# Fitting a nanobody to a dual OB domain protein

How can one binding surface suit both oil and charge? The site considered here, on a dual OB-containing domain-containing protein from Bacteroidota, sets isoleucines, prolines and a tryptophan beside loops carrying acidic and basic side chains. Nonpolar groups need a close fit, while charged groups need partners to replace the water they give up.

The target sequence: MEILILSKTKYGVTQACVGGICIENKQFVRLLDSQGRYQSEDTSFEIGDIWNINFTQSLHRREPHVEDVIINNQAFVKKVDTMESFIKDLNVTIWENDIMNIFDGKMLWQVNGKGYLSENTKNYPTNSVGFWISDVDLIFSNGYYIYEKNGSSKPIVYKGSEAPIHIIPKGKLIRLSLAKWWKPDGSENEERCYLQLSGWYSNKPESK

The starting nanobody: EVQLVESGGGLVQAGGSLRLSCVASGITIEDSILAWYRQPPGNERDWVATIFRSITVYADSVKGRFTVSRDNAKNTLYLQMNSLEPEDTATYYCWDYDNEIWGQGTLVTVSS

Predicted structure:
């Protein structure tokens, strides 16, 4: 299947999380090696690449983190320069406008504005990743993109591999993700998946 | 073709002020995301400030001392630098987000 590479983030010291989307069936994937491990930090996968990949579904998954696949083989196809248009032309689900709409409308919000899923709701989105187009500009400050609307402030931690741009204009295509299940201090019987911003996409001018 | 041309650099004493200019051609700065970066001698480029429409954001190291503005009629981005410190010594670049274009840079030297 042809996979468009959407994200590459550092994991530990020597590994990388590589996320993509299958062009044929619009399945989100996280690409594990042939032994079910995270990719090496030296992986040849780059954001905007299309690769032809044979894979099997991972047996080690917990909702909403259902994207893990084990690669059997891979071959580079091409690079996409017009990422925003390419993704929109796939007719994939894109959450639009108010941040309350992300992840199928299933996010909870702490008093400090951080978004999360609670294990206790038993009501999870279909995927742990997705696309969003914000209705406000996002301002980068101290590792977070800040969504401000109606006197409310919602910080979204940045986890992408690229250097942050300090303003993401409204209308730009954004990739969001949910961190793995984790038990915050003081939340004795509640695991949470925290909201992350993992990338944004644009169409670069041909002169580049 | 897109071009950015910085000017206004020079030698200044600590505590002094300087205004840099970045003249743009091939883009309209009114709707652009534009930034100032600086590269201290022997170091990597560091982000200084970004402007988009009425929004400005600053690195913590320059907040309160530096001000970004623009003149849309002149298609020019400005960096007003006040209370300069020796650590502000660098080559200053303007940068356009959409085209990923840098200017040639203008050197600022702050003497103690």
């Amino acid at each position: 299947m042809e996979i468009l590479i959407l994200s590459k983030t550092k994991y530990g010291v020597t590994q990388a999380c590589v996320g993509g989307i299958c062009i044929e069936n619009k399945q989100f994937v996280r690409l594990l090696d042939s032994q079910g491990r995270y990719q090496s930090e030296d992986t040849s996968f780059e954001i905007g690449d299309i690769w032809n990949i044979n894979f099997t579904q991972s047996l080690h998954r917990r909702e909403p983190h259902v994207e893990d696949v084990i690669i059997n083989n891979q071959a580079f196809v091409k690079k996409v320069d017009t990422m925003e248009s390419f993704i929109k032309d796939l007719n994939v689900t894109i959450w639009e406008n108010d941040i309350m709409n992300i992840f199928d409308g299933k996010m909870l919000w702490q008093v400090n504005g951080k978004g999360y899923l609670s294990e206790n709701t038993k009501n999870y989105p279909t995927n742990s990743v997705g696309f969003w187009i914000s209705d406000v500009d996002l301002i980068f400050s101290n590792g977070y993109y800040i969504y401000e609307k109606n006197g409310s402030s919602k910080p979204i931690v940045y986890k992408g591999s690229e250097a942050p741009i300090h303003i993401i204009p409204k209308g730009k295509l954004i990739r969001l993700s949910l961190a793995k299940w984790w038990k915050p201090d003081g939340s004795e019987n509640e695991e949470r998946c925290y909201l992350q911003l993992s990338g944004w996409y644009s169409n670069k001018p041909e002169s580049k | 073709e897109v071009q950015l041309v910085e000017s206004g650099g020079g030698l200044v004493q600590a505590g002094g002020s300087l205004r840099l200019s970045c003249v743009a051609s091939g883009i309209t700065i009114e709707d652009s995301i534009l930034a100032w970066y600086r590269q201290p001698p022997g170091n990597e480029r560091d982000w200084v400030a970004t402007i988009f429409r009425s929004i400005t954001v600053y690195a913590d190291s320059v907040k309160g001392r530096f001000t970004v503005s623009r003149d849309n009629a002149k298609n020019t981005l400005y960096l007003q630098m006040n209370s300069l410190e020796p650590e502000d010594t660098a080559t200053y670049y303007c940068w356009d987000y959409d085209n990923e274009i840098w200017g040639q840079g203008t050197l600022v030297t702050v003497s103690s």

All structures here are computed, and every verdict on binding is a prediction drawn from a modelled interface, with nothing measured. Numbering runs sequentially along each chain and follows no antibody scheme. Each mutant is built on and compared with the reference, the best design so far. At first that is the starting nanobody, which has no reliably modelled position on the target.

## The binder's CDR2 and CDR3 loops

Binder T50 in CDR2 and E100 in CDR3 have no dependable contacts yet. True or false: T50Q with E100Q makes the nanobody a weaker predicted binder. True, and both swaps are dropped. The mutant also lacks a settled pose, so contacts cannot explain the decline or assign it to either glutamine.

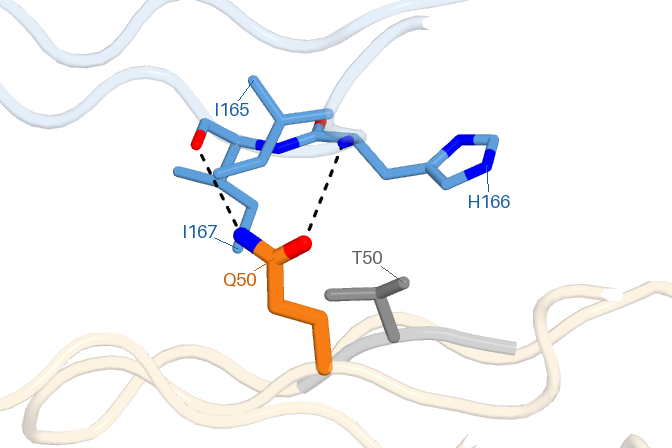
Binder swap T50Q near target I165, H166 and I167, with the old side chain gray, the new one orange and target residues blue. Dashes in these pictures mark polar contacts in a single prediction; the text follows the consensus of the predictions, so the two can differ.

Binder Y97, in CDR3, likewise has no known partner. How would Y97G change modelled engagement with the target? It weakens engagement, so tyrosine stays. Glycine removes the ring and loosens the backbone, but with placement still uncertain, neither effect can be blamed.

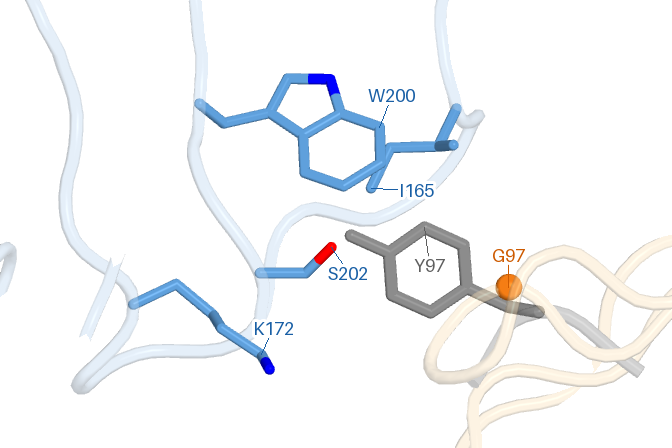
Binder swap Y97G with target I165, K172, W200 and S202.

Binder I55, in CDR2, is also unplaced. Is I55V expected to improve, impair or maintain binding? It likely maintains it, and the reference stands. Trimming one carbon changes the chemistry little and leaves the pose unresolved.

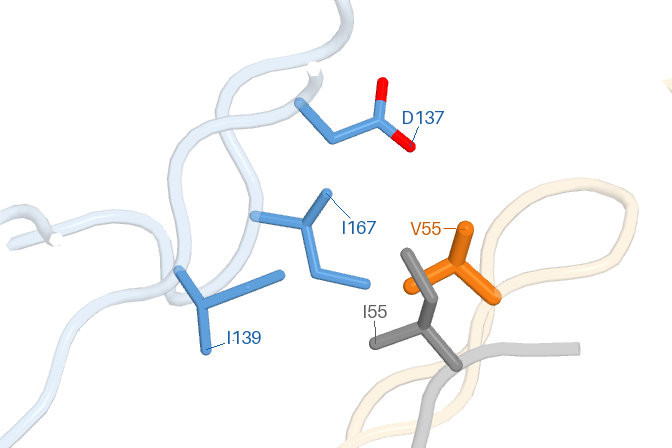
Binder swap I55V with target D137, I139 and I167.

Does a mutant combining I55K and E100R, at two of these unplaced positions, lose predicted affinity? No, it gains affinity and becomes the reference, now with a defined pose. K55 lies against target D137 and forms a salt bridge with it. R100 rests on target P205 and E206 and hydrogen-bonds to S202 and the K204 backbone, while its own backbone bonds to S207. Positive side chains plausibly suit these acid-bearing loops, though neither swap can be credited alone.

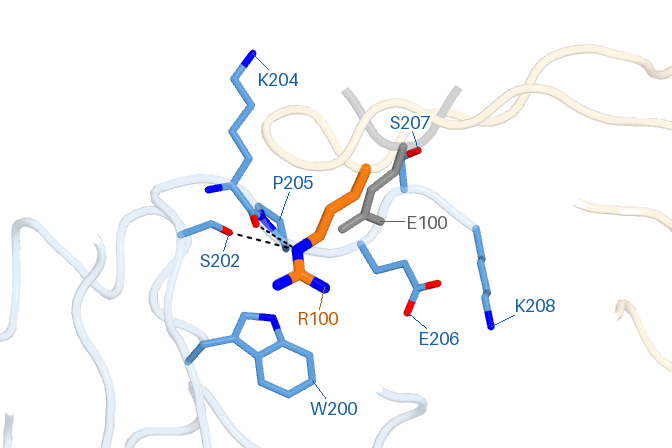
Binder swap E100R with target W200, S202 and K204 through K208.

## CDR3 and the target's lysines

In the new reference, binder Y97 sits against target I165 and W200, and its neighbor D98 forms a salt bridge with target K172. Is Y97R with D98Y likely to gain or lose affinity? It is predicted to lose a great deal, and the pair is discarded. The pose becomes unreliable. Putting a charge against nonpolar residues and removing a salt bridge could each be responsible.

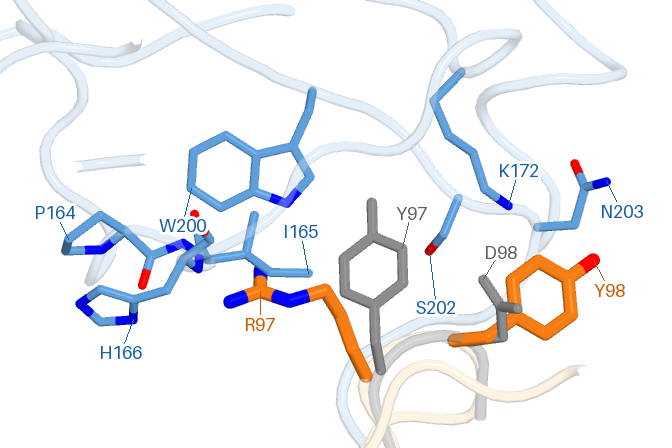
Binder swaps Y97R and D98Y, laid onto the reference pose, with target I165, K172, W200 and S202.

Further along CDR3, binder N99 hydrogen-bonds to target K204, and I101 just grazes target S207. Does N99D with I101E reduce predicted affinity? No, it stays about level, and neither swap is kept. D99 forms a salt bridge with K204, E101 finds no lasting partner, and binder Y97 gains a hydrogen bond to target W200. An exposed salt bridge may add little over the hydrogen bond it replaces, or the two swaps may offset each other.

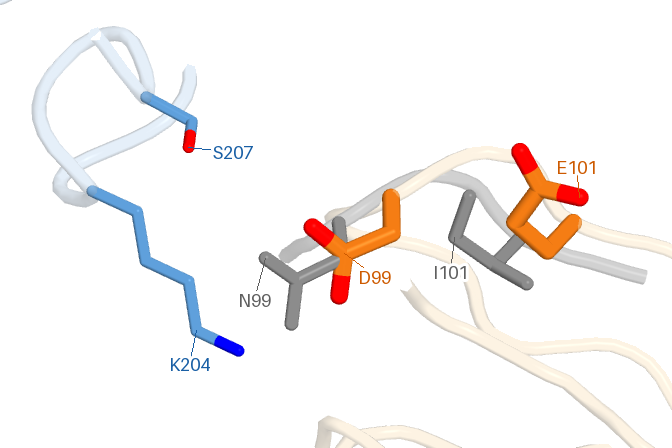
Binder swaps N99D and I101E with target K204 and S207.

## The nonpolar patch

Binder V57, in CDR2, contacts target I167, while Y97 contacts target I165 and W200. True or false: V57Y with Y97F weakens predicted binding. True, by a large margin, and the reference is unchanged. No dependable pose survives. A tyrosine may be too bulky for the valine's place, but Y97 loses its hydroxyl at the same time, so the cause is uncertain.

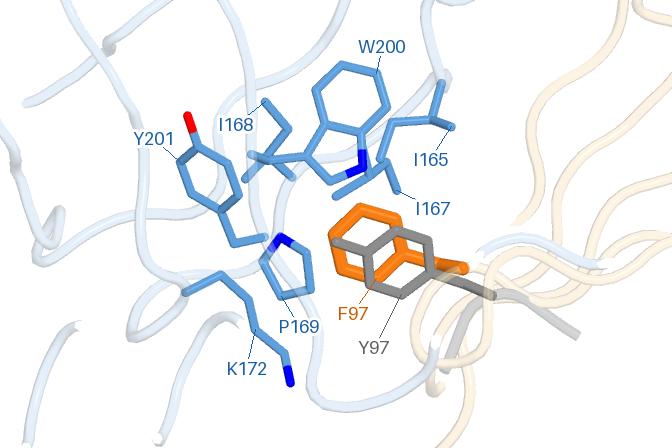
Binder swap Y97F with target I165, I167, P169, K172 and W200.

The ring of binder F52, in CDR2, covers target I167 and P169. How would F52H alter computed engagement? It weakens it sharply, so phenylalanine remains. The model can no longer place the binder with confidence. Histidine is smaller and more polar, and this reference may depend on the larger nonpolar contact.

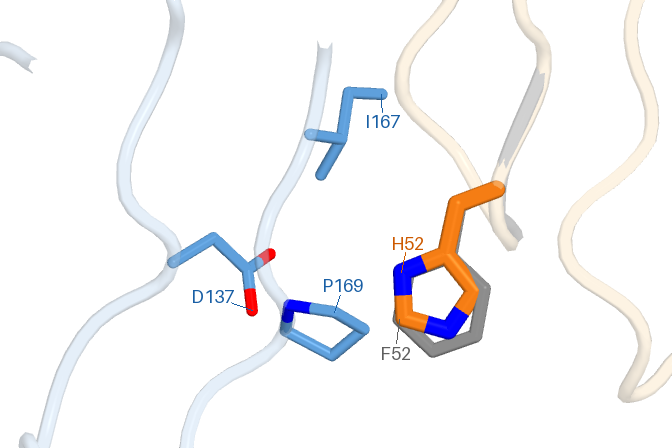
Binder swap F52H, laid onto the reference pose, with target D137, I167 and P169.

Binder Y97 still leans on target I165 and W200. Should Y97R alone improve, impair or maintain predicted binding? It impairs it severely and is rejected. The pose again dissolves, probably because a long, charged side chain suits this nonpolar spot poorly. Arginine is thus enough to account for the earlier loss with D98Y, whose own effect remains unknown.

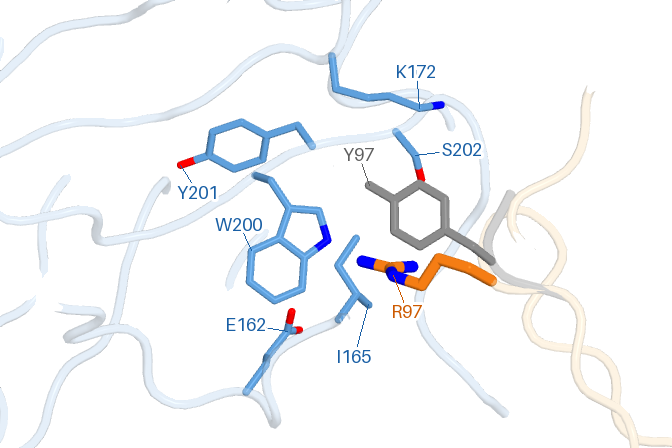
Binder swap Y97R with target E162, I165, K172 and W200.

Binder T50 also touches target I167. Does the T50I mutant lose predicted affinity? Yes, heavily, and threonine stays. Isoleucine might seem a natural partner for another isoleucine, yet the mutant has no trustworthy pose. Space may be tight here, or the threonine hydroxyl may matter in a way the contacts do not reveal.

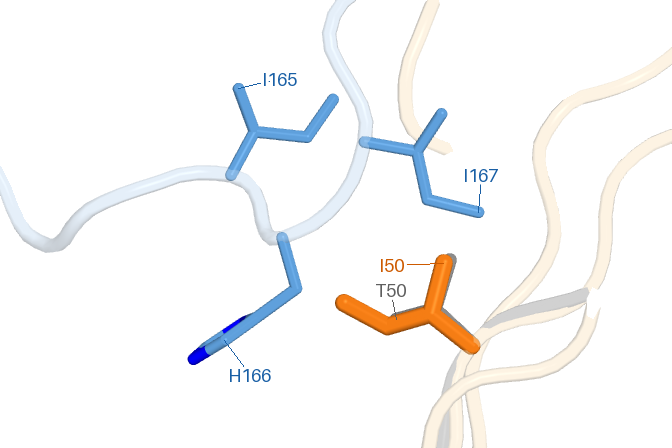
Binder swap T50I, laid onto the reference pose, with target I165, H166 and I167.

## The position facing target K204

Binder N99 holds its hydrogen bond to target K204. Would N99Y be expected to gain or lose affinity? It likely gains, and this mutant becomes the reference. Y99 lies against K204, and binder V57 picks up a contact with target I139. Lysine has a long hydrocarbon stem beneath its charge, which probably offers a ring a useful surface.

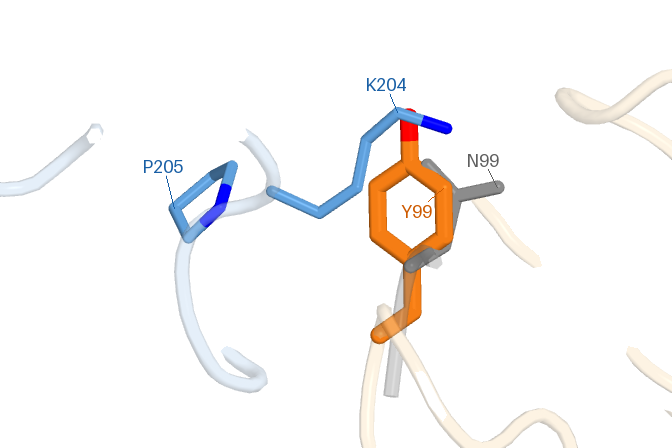
Binder swap N99Y with target K204 and P205.

With binder Y99 now resting on target K204, does Y99R reduce predicted affinity? No, it leaves it roughly as is, and tyrosine is retained. R99 still lies along K204, although this brings two positive charges close. Taken with the aspartate and tyrosine results, this suggests that covering the lysine matters more than complementing its charge.

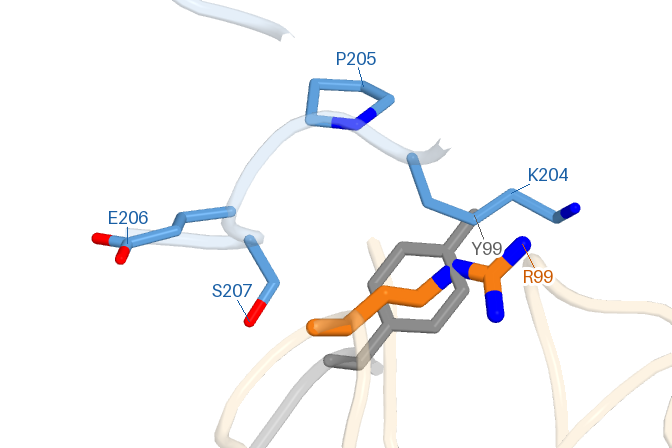
Binder swap Y99R with target K204, P205, E206 and S207.

## Around target I165, I167 and P169

In the current reference, binder Y97 contacts target I165. True or false: Y97F alone makes for a weaker predicted binder. True, so the swap is set aside. F97 touches target I165, W200 and S202, and binder framework residue W47 gains a hydrogen bond to target H166. These added contacts do not explain the decline, and they show that touching more residues need not improve a design.

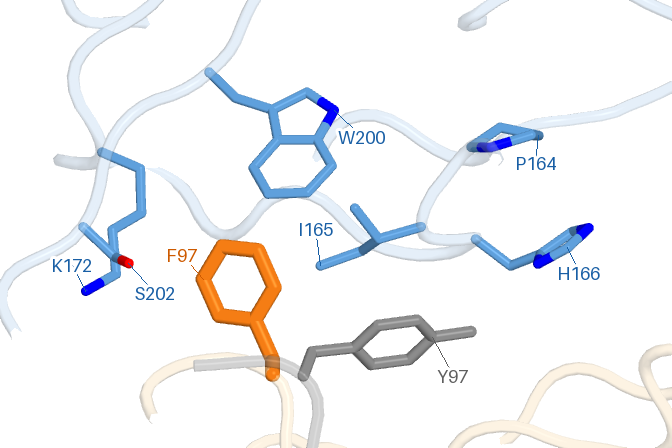
Binder swap Y97F with target I165, H166, W200 and S202.

Binder T50 remains against target I167. What would T50Y do to modelled engagement? It weakens it greatly, and threonine is kept. Y50 still reaches I167, but the surrounding contacts shift. Binder F52 loses target I167 and P169, and binder I33 loses target I165. Meanwhile binder W95 meets target I165, and Y97 gains target P169 and K172. The ring probably pushes the surfaces out of register, consistent with the poorer results for isoleucine and, less directly, glutamine, both also larger than threonine.

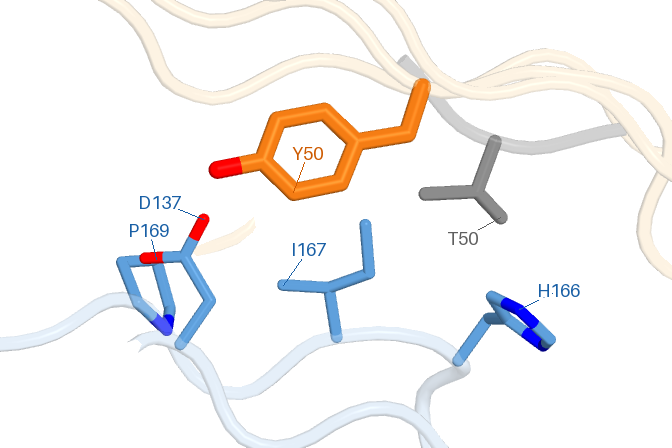
Binder swap T50Y with target H166, I167 and P169.

Binder Y97 still rests on target I165. Is Y97G expected to improve, impair or maintain binding in this reference? It likely improves it, and the mutant becomes the reference. G97 only brushes target I165 and W200. Elsewhere, binder Y37 hydrogen-bonds to the target P164 backbone, W47 hydrogen-bonds to target H166, and R100 reaches target E162.

Removing the ring may let the binder settle differently, with a freedom that neither phenylalanine nor arginine offers. The same swap hurt the starting design, so its benefit appears to depend on the swaps adopted since.

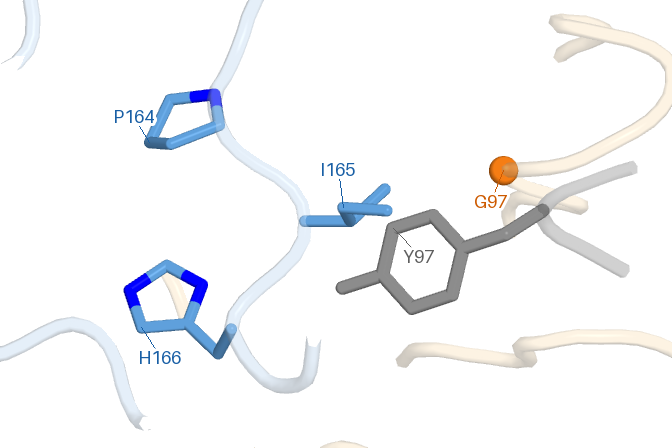
Binder swap Y97G with target P164, I165 and H166.

Binder F52 continues to cover target I167 and P169. Does F52H lose predicted affinity on this background? No, it gains, and the swap is adopted. H52 keeps the contact with P169 but not with I167, and binder I33 loses target I165. These losses do not explain the gain. Since F52H was very damaging before Y99 and G97 arrived, those swaps may have reduced the binder's reliance on phenylalanine.

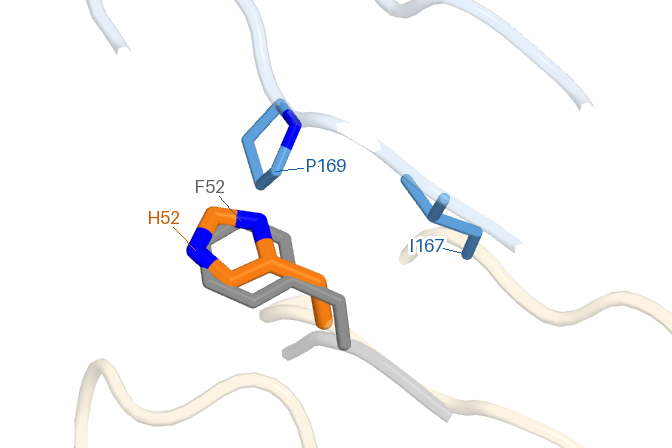
Binder swap F52H with target I167 and P169.

## The whole interface

The best design carries F52H, I55K, Y97G, N99Y and E100R. It is predicted to bind far better than the start, with a confidently modelled interface.

Its sequence: EVQLVESGGGLVQAGGSLRLSCVASGITIEDSILAWYRQPPGNERDWVATIHRSKTVYADSVKGRFTVSRDNAKNTLYLQMNSLEPEDTATYYCWDGDYRIWGQGTLVTVSS

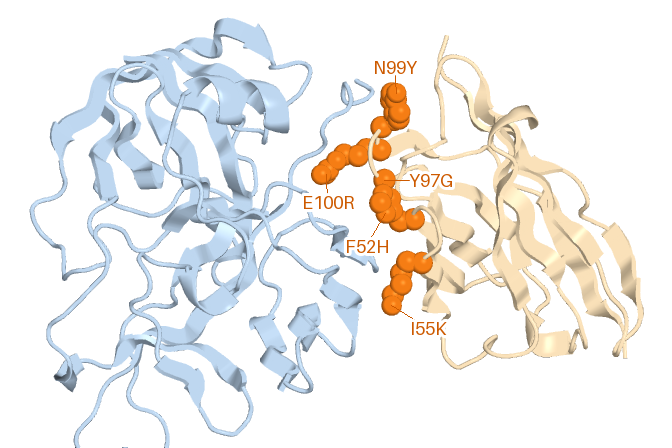
The final complex, with the target pale blue, the binder pale orange and side chains that differ from the start as orange spheres.

The predictions favor close, uncrowded coverage of the target's nonpolar patch. Binder T50, K55 and V57 surround target I167, with V57 also reaching I139 and H166. Binder I33 and H52 meet target P169, W95 meets I165, and W47 meets H166. K55 ends up without its earlier salt bridge to target D137, so the need for a charge there is uncertain.

CDR3 supplies the charge pairing. An acid at binder position 98 pairs with target K172 and hydrogen-bonds to S202. Arginine at 100 pairs with target E162 and E206, and lies against W200 while bonding to its backbone. Position 99 favors a large side chain along target K204, with tyrosine also covering P205 and forming a backbone hydrogen bond with S207, which binder I101 touches too.

The models disfavor enlarging binder T50, placing arginine or phenylalanine at 97 and, less certainly, adding bulk at 57. They favor glycine at 97 and histidine at 52 only with the other adopted swaps in place, so a swap rejected on one background is worth retesting once the interface changes.